# Interface mutations in a nanobody designed against ATP synthase subunit delta

The target is the delta subunit of the F0F1 ATP synthase of Helicobacter pylori, or possibly one domain of it. The site is mostly helical and mixes hydrophobic side chains with glutamates and lysines.

Target sequence: MQDLKVIANHYTKALKNHTKGDLALLEEIIMGLKNVAEAIKLHKLNRVLAYVSLKVKKEIVFEILEKITSTKACSVLKPVMEVVLKNNRLEMLELIIQDLSFDSKKTLEAT

Starting nanobody: EVQLLESGGGLVQAGDSLRLSCAASGRFLEDIIDGWFRQAPGKEREFVAAIAPSRGKTYYADSVKGRFTISRDNAKNTVYLQMNSLKPEDTAIYYCAAIWIKPRGKSYIFVVKVYWGQGTQVTVSS

The predicted pose of the binder on its target:
Amino acid sequence: MQDLKVIANHYTKALKNHTKGDLALLEEIIMGLKNVAEAIKLHKLNRVLAYVSLKVKKEIVFEILEKITSTKACSVLKPVMEVVLKNNRLEMLELIIQDLSFDSKKTLEAT
Amino acid sequence: EVQLLESGGGLVQAGDSLRLSCAASGRFLEDIIDGWFRQAPGKEREFVAAIAPSRGKTYYADSVKGRFTISRDNAKNTVYLQMNSLKPEDTAIYYCAAIWIKPRGKSYIFVVKVYWGQGTQVTVSS
Repeated sequence: MQDLKVIANHYTKALKNHTKGDLALLEEIIMGLKNVAEAIKLHKLNRVLAYVSLKVKKEIVFEILEKITSTKACSVLKPVMEVVLKNNRLEMLELIIQDLSFDSKKTLEAT
Repeated sequence: EVQLLESGGGLVQAGDSLRLSCAASGRFLEDIIDGWFRQAPGKEREFVAAIAPSRGKTYYADSVKGRFTISRDNAKNTVYLQMNSLKPEDTAIYYCAAIWIKPRGKSYIFVVKVYWGQGTQVTVSS
């Protein structure tokens, strides 16, 4: 459990580094992660994902990302989502969202 | 609201073919992935096949590869599972599933919905 918070923080930093100060891209990434997390938790995507191989899990989530994010945001999100899916670590996804949302709010308040 | 209705199930003999259909009804929506799953008595539901139209890709469980073909008719909003060379092991209730995206007005605000059909029985006798 403690490992999960550390791992999530590393992905948060990697995601932010890829955005390089592009706040619109960062917001798009946050919203994309939230939409996928909500689909899994509230709209029963987890029930479909439970019955399929990792290869098919990736295709499902990547098709969703491609429809809801720009090509640039999608290319940044796919590697992170692959790790989340491979390790069955949905809690990590929520921690990443929490970290990203806090940092975005803090940056806005500082300006 | 989207409803999925499977049809085409029945009782057949080993070696026979069947074609399952999954018709979607409701308001116009764009699905991103359609799939077939099955559940034999006393067993967990398992994946059979999926189609991702935007990428032109299909996926199959190893147990059905080469025998089953998933396809989609966009005009009819219907997904098919052509099942050839059926075996007694294919006996199950077959369920279709669809993943749909609905925009909510503003950029990057979406709802992802998953729909399941009621199932259609396929029984393959020896």

All structures are predicted, and every binding outcome is computed from them rather than measured. Numbering is sequential along each chain and follows no antibody scheme. Each candidate is built on and compared with the reference, the best design so far. Mutated residues belong to the binder, and the residues they contact belong to the target.

## 1. Y108N/V112N

In CDR3, Tyr108 touches Glu28 and makes a backbone hydrogen bond to Asn35, while Val112 rests against Ala39 and Ile64. The variant is predicted to bind less strongly than the reference. Asn108 has no stable contact. Asn112 keeps the valine's neighbors, but its polar amide probably suits that hydrophobic surface poorly.

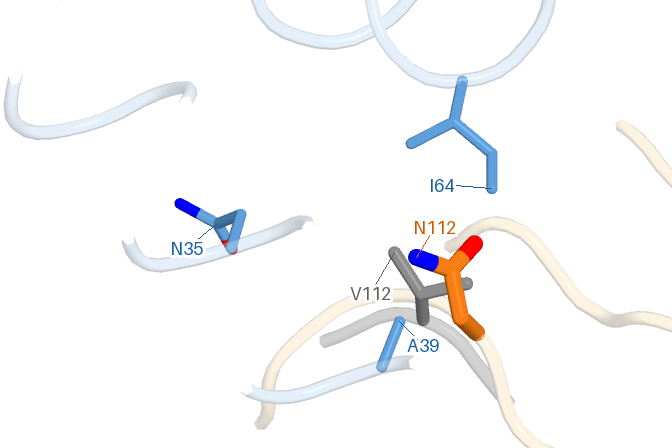
V112N near target Asn35, Ala39 and Ile64, with the old side chain gray, the new one orange and target residues blue. Here and below, any dashes link polar atoms that lie close in one sampled model; the description keeps to bonds found in a majority of the models.

## 2. Y108G/F110Y

Tyr108, the partner of Glu28 and Asn35, changes along with CDR3 Phe110, which lies against Ile68. In the prediction, the pair leaves the binder no more or less sticky. Gly108 loses those contacts, while Tyr110 stays on Ile68. The ring at 108 seems dispensable, which casts suspicion on V112N in candidate 1.

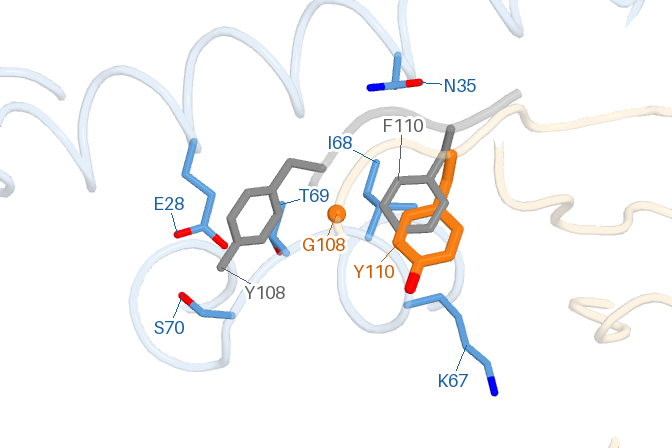
Y108G/F110Y near target Glu28, Asn35 and Ile68.

## 3. S54T/V114K

CDR2 Ser54 hydrogen-bonds to Glu63, and CDR3 Val114 touches Lys44 and Leu45. As a result of these mutations, much predicted affinity is lost. The complex cannot be modelled reliably, so its contacts are unknown. A long, positive side chain beside target Lys44 and Arg47 may be unfavorable, though threonine could also contribute.

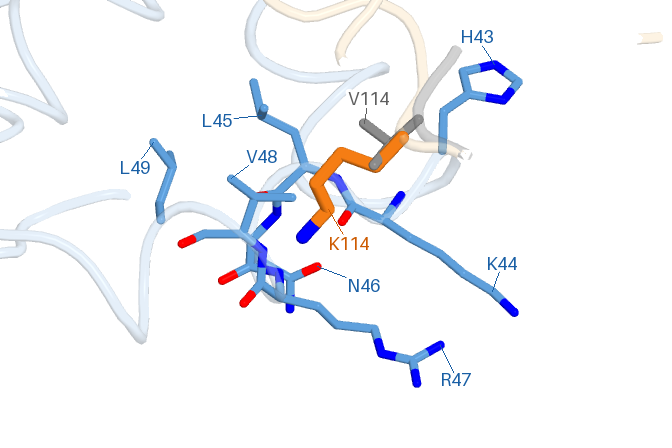
V114K laid onto the reference pose, near target Lys44, Leu45 and Arg47.

## 4. R55K/Y108N/F110Y

CDR2 Arg55 forms salt bridges with Glu59, Glu63 and Glu66; Tyr108 contacts Glu28 and Asn35, and Phe110 contacts Ile68. With all three replaced, the modelled association seems to hold. Lys55 gives up Glu59 but keeps the other bridges, apparently enough for this acidic patch. Tyr110 retains Ile68, and Asn108 again lacks a stable partner.

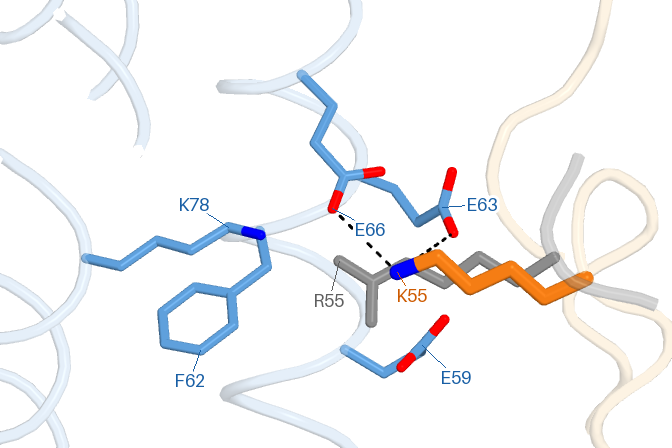
R55K near target Glu59, Glu63 and Glu66.

## 5. R55K/V111S

The glutamate-binding Arg55 changes together with CDR3 Val111, which has no persistent contact. By the model's reckoning, this variant is about as good a binder as the reference. Lys55 bridges to Glu63 and Glu66, and Ser111 stays uninvolved. Keeping the positive charge likely makes the exchange at 55 tolerable.

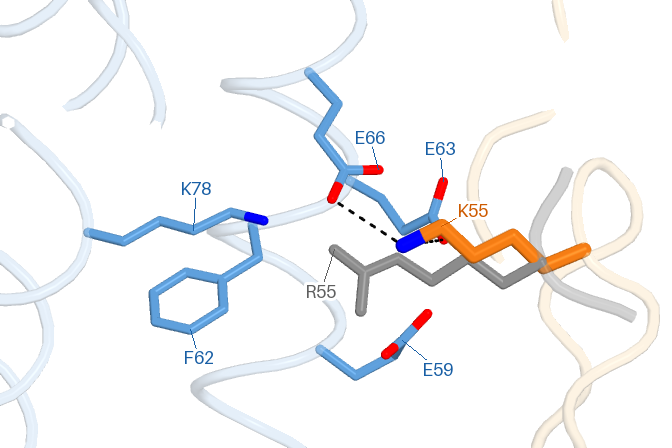
R55K alongside target Glu59, Phe62, Glu63 and Glu66.

## 6. S54T/R55P/I99L

Ser54 and Arg55 both engage Glu63, the latter also Glu59 and Glu66, while CDR3 Ile99 sits against Leu45, Ile60 and Ile64. The prediction indicates a much poorer binder than the reference. No trustworthy binding geometry emerges. Proline removes a positive charge and constrains the backbone, a plausible cause that cannot be separated from the other mutations.

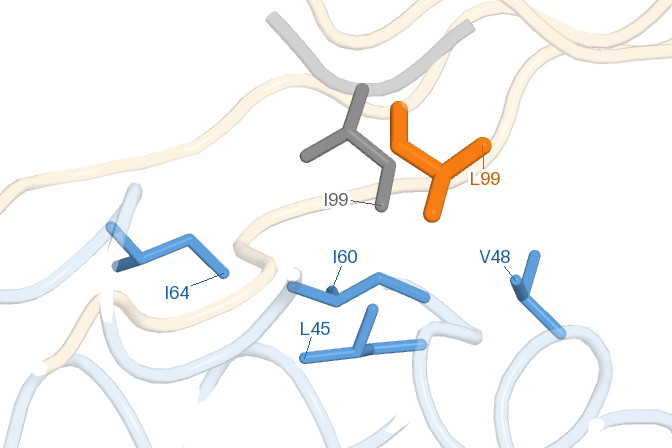
I99L laid onto the reference pose, near target Leu45, Val48, Ile60 and Ile64.

## 7. I33F/R55K/F110Y

CDR1 Ile33 touches Ile60 and Glu63, Arg55 pairs with the glutamates, and Phe110 meets Ile68. The variant is predicted to bind more strongly and becomes the reference. Phe33 contacts Val48, Val56 and Ile60, while Lys55 and Tyr110 behave much as before. Those two appeared in neutral candidates, so the likeliest explanation, though not an isolated one, is that position 33 leaves Glu63 for a wholly hydrophobic surface.

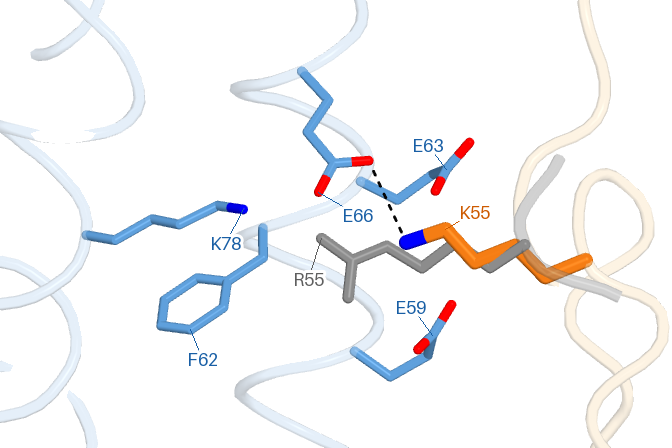
R55K with target Glu59, Glu63 and Glu66.

## 8. Y108G/K113N

Tyr108 now contacts Glu27, Met31 and Asn35, whereas CDR3 Lys113 has no regular partner. The mutations leave the modelled binder about as sticky as before. Gly108 only grazes Met31 and Asn35, and Asn113 brushes His43. The tyrosine's contacts again seem to add little.

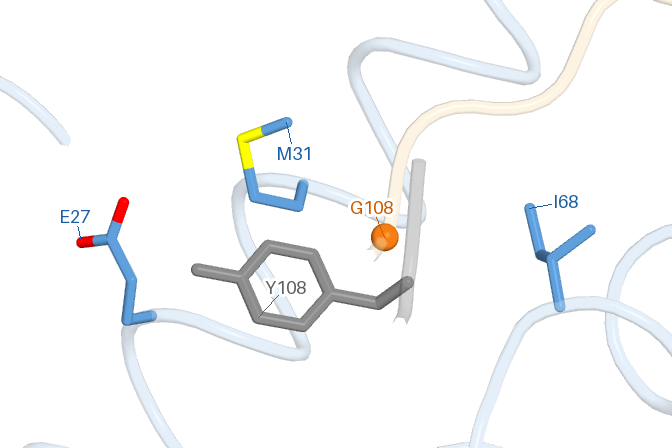
Y108G near target Glu27, Met31 and Ile68.

## 9. E30I/V114A

CDR1 Glu30 forms a salt bridge with Lys67, and Val114 touches Lys44 and Leu45. Predicted affinity is gained, and both mutations enter the reference. Ile30 lies against Lys67 without the charge pair. Ala114 keeps Lys44 and adds a backbone-to-backbone hydrogen bond with His43, and binder Lys113 also reaches His43. A smaller side chain may let the loop settle closer, although either mutation could supply the gain.

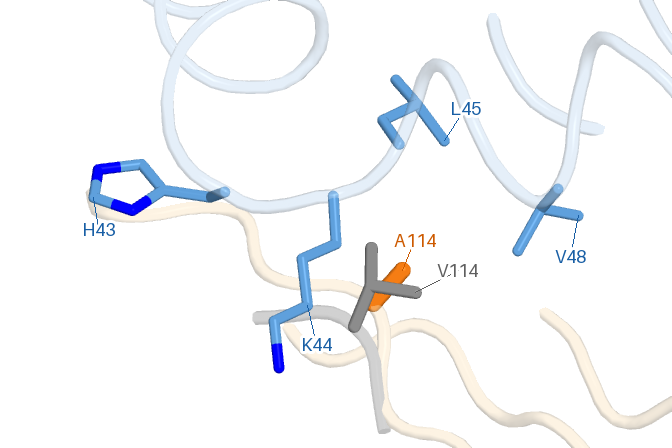
V114A near target His43, Lys44 and Leu45.

## 10. A97W/A114N

Ala97, at the base of CDR3, is marginally in contact with Val48; Ala114 engages His43 and Lys44. Here the modelled association seems to deteriorate. Trp97 reaches Val48 and Ile60, while binder Phe33 trades Val48 and Val56 for Glu59 and Glu63, suggesting that tryptophan crowds it out. Asn114 hydrogen-bonds to the His43 backbone but loses Lys44.

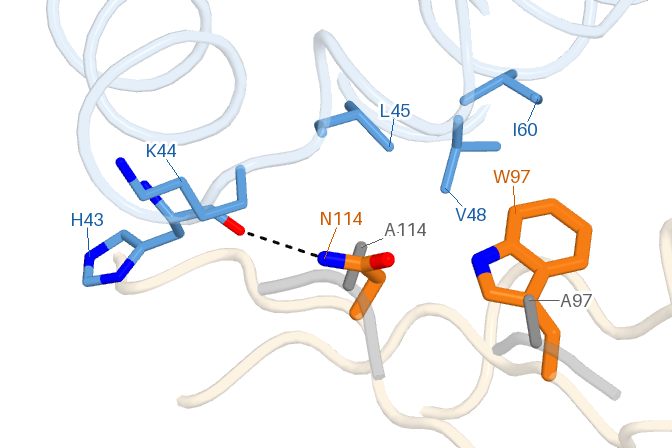
A97W/A114N near target His43, Lys44, Val48 and Ile60.

## 11. F33Y/A97R

Phe33 covers Val48, Val56 and Ile60, and Ala97 lies just within reach of Val48. By the model's reckoning, the variant is a far weaker binder. Its placement is too uncertain to assign contacts. Bringing a hydroxyl and a bulky charged group to this hydrophobic patch is probably costly.

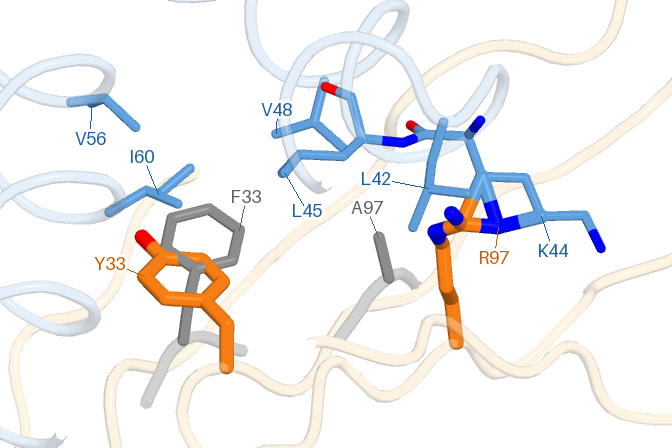
F33Y/A97R near target Leu45, Val48, Val56 and Ile60.

## 12. A52I/R104G

CDR2 Ala52 touches Glu59, and CDR3 Arg104 has no lasting contact. The result is computed to be a better binder and becomes the reference. Ile52 spans Glu59 and Glu63, perhaps covering their aliphatic portions. Gly104 makes no stable contact but could alter the loop: binder Tyr108 gains a hydrogen bond to Glu38, and Tyr110 a backbone one to Asn35. Neither mutation is tested alone.

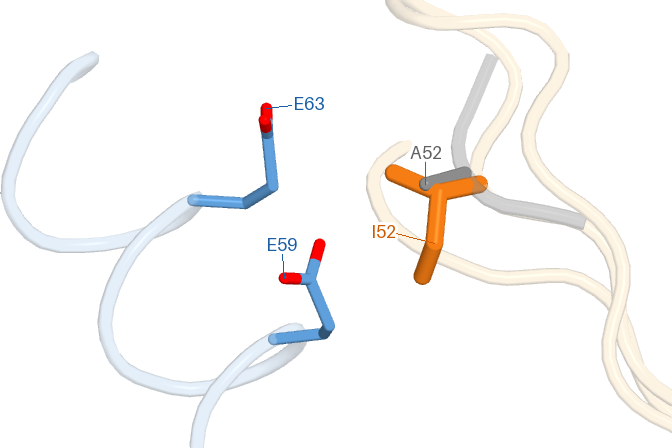
A52I near target Glu59 and Glu63.

## 13. S54Q/V112L

Ser54 hydrogen-bonds to Glu63, and Val112 fits against Ala39 and Ile64. The variant seems, in the model, to bind less strongly than the reference. Gln54 touches Glu63 and Lys67 without the hydrogen bond. Leu112 extends to Asn35, whose bond to the binder's Tyr110 backbone disappears. Both replacements may be too large for their positions.

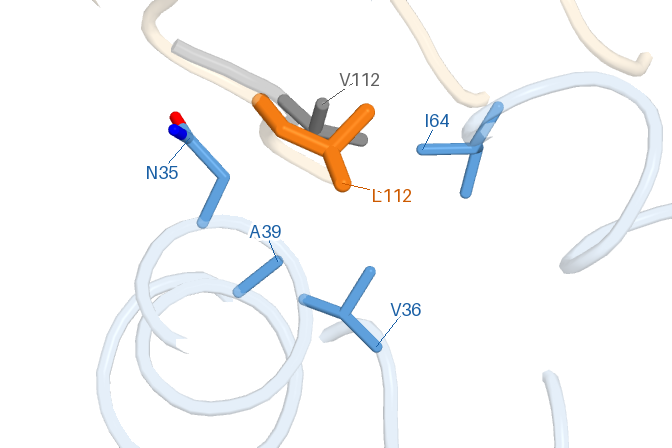
V112L near target Asn35, Ala39 and Ile64.

## 14. K55H/V112W

Binder Lys55 bridges to Glu63 and Glu66, while Val112 contacts Ala39 and Ile64. These mutations render the binder much less sticky in the prediction. His55 offers only a hydrogen bond to Glu59. Trp112 adds Asn35, Val36, Leu45 and Val61, but binder Tyr108 loses its Glu38 bond and Val111 leaves His43. Lost charge pairing and a displaced CDR3 could both outweigh the broader contact.

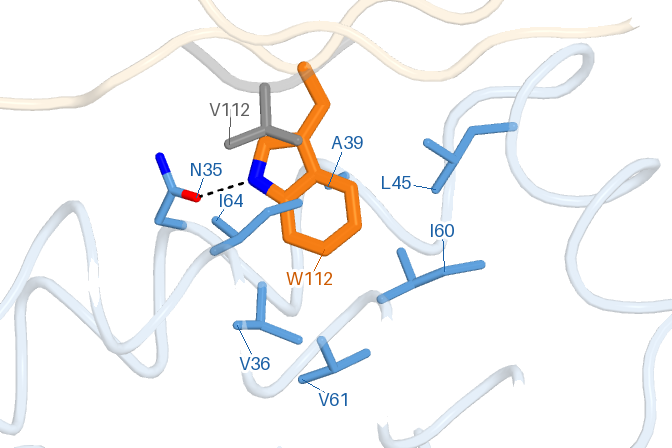
V112W near target Asn35, Val36, Ala39, Leu45, Val61 and Ile64.

## 15. F33P/S54K/I101L

Phe33 rests on Val48 and Ile60, Ser54 bonds to Glu63, and CDR3 Ile101 touches Lys67. Predicted affinity falls sharply. Leu101 keeps Lys67, but Pro33 and Lys54 merely touch Glu63, and binder Lys55 loses its salt bridge there. The combination probably weakens both the hydrophobic and the polar anchors.

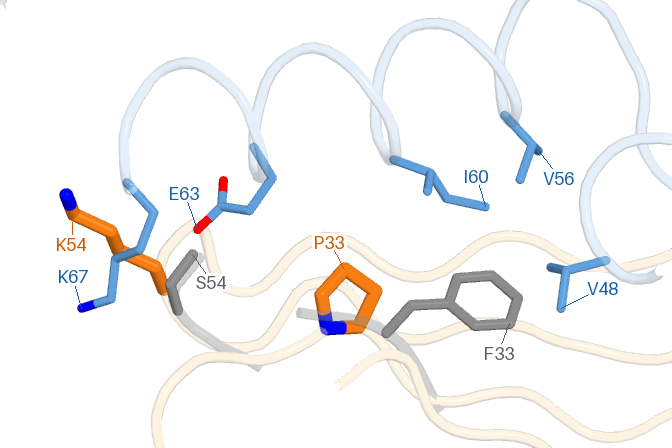
F33P/S54K near target Val48, Ile60 and Glu63.

## 16. Y59Q/Y108F

CDR2 Tyr59 lies across target Lys55, Val56 and Glu59; Tyr108 touches Met31 and hydrogen-bonds to Glu38. With these mutations, the predicted association seems to hold. Gln59 keeps the same neighbors and hydrogen-bonds to Glu59. Phe108 contacts Met31, Lys34, Asn35 and Glu38, so neither tyrosine appears essential.

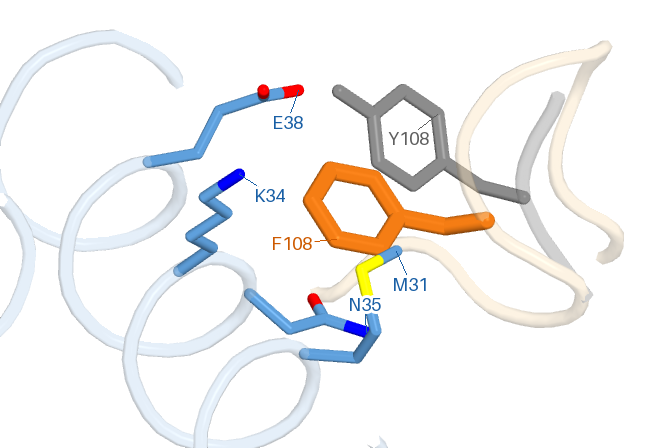
Y108F near target Met31, Lys34, Asn35 and Glu38.

## 17. I32F/K55Y/Y108T

CDR1 Ile32 touches Glu63 and Ile64, binder Lys55 pairs with Glu63 and Glu66, and Tyr108 meets Met31 and Glu38. The model makes this a far weaker binder than the reference. Phe32 adds Lys67, Thr108 touches only Asn35, and Tyr55 meets Glu63 without salt bridges. Since position 108 is otherwise tolerant, the missing charge is a likely cause, though the bulk at 32 may matter too.

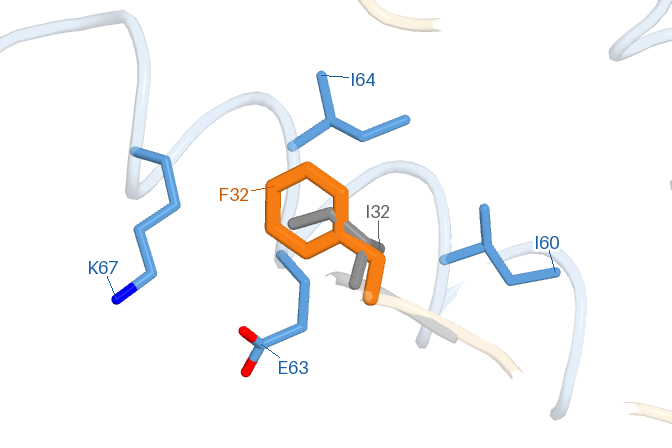
I32F near target Glu63, Ile64 and Lys67.

## 18. I30V/F33L

Ile30 contacts Lys67, and Phe33 contacts Val48 and Ile60. The variant is predicted to be on par with the reference, which stays in place. Val30 retains Lys67. Leu33 keeps only Ile60, which binder Ile32 now also reaches, so an aromatic ring at 33 seems unnecessary.

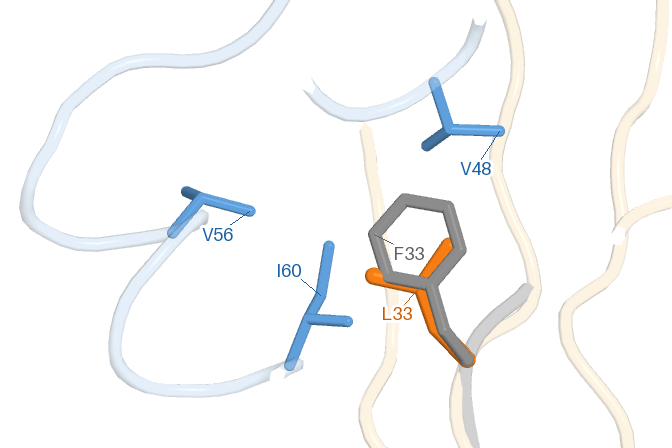
F33L near target Val48, Val56 and Ile60.

## The resulting design and what the target favors

The best design is candidate 12, carrying E30I/I33F/A52I/R55K/R104G/F110Y/V114A. It is predicted to bind far better than the starting nanobody, with a confidently modelled interface.

Final sequence: EVQLLESGGGLVQAGDSLRLSCAASGRFLIDIFDGWFRQAPGKEREFVAAIIPSKGKTYYADSVKGRFTISRDNAKNTVYLQMNSLKPEDTAIYYCAAIWIKPGGKSYIYVVKAYWGQGTQVTVSS

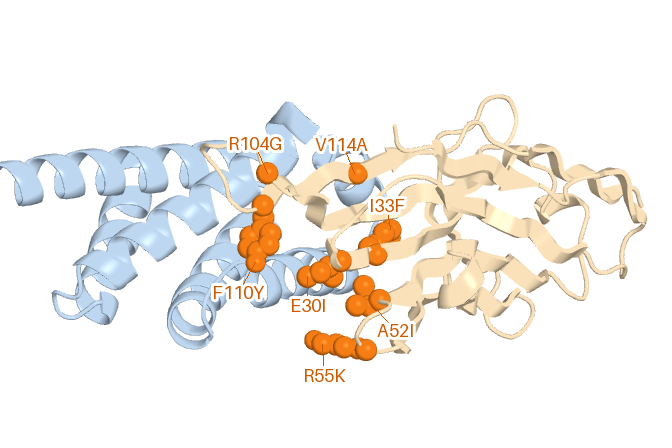
The final complex, with the target pale blue, the binder pale orange and side chains that differ from the start as orange spheres.

The predictions favor hydrophobic coverage of target Leu45, Val48 and Ile60 by binder Ile99 and by phenylalanine or leucine at 33, with a small alanine at 97. Binder framework residues Phe37, Arg45, Phe47 and Trp116 cover the region around target Tyr51 and Val52, but are never varied.

At the target's acidic patch, they favor lysine or arginine at binder position 55, facing Glu63 and Glu66, with Ser54 bonding to Glu63 and Ile52 alongside. In CDR3, they favor valine at 112 against Ala39 and Ile64, and alanine at 114 beside the His43 backbone. Position 108 tolerates varied side chains, 110 accepts phenylalanine or tyrosine, and 30 needs no negative charge.

Poorer predictions accompany loss of charge at 55, replacement of Ser54, tyrosine or proline at 33, bulk at 97, and larger or polar residues at 112 and 114. Because every candidate combines mutations, these preferences remain inferences.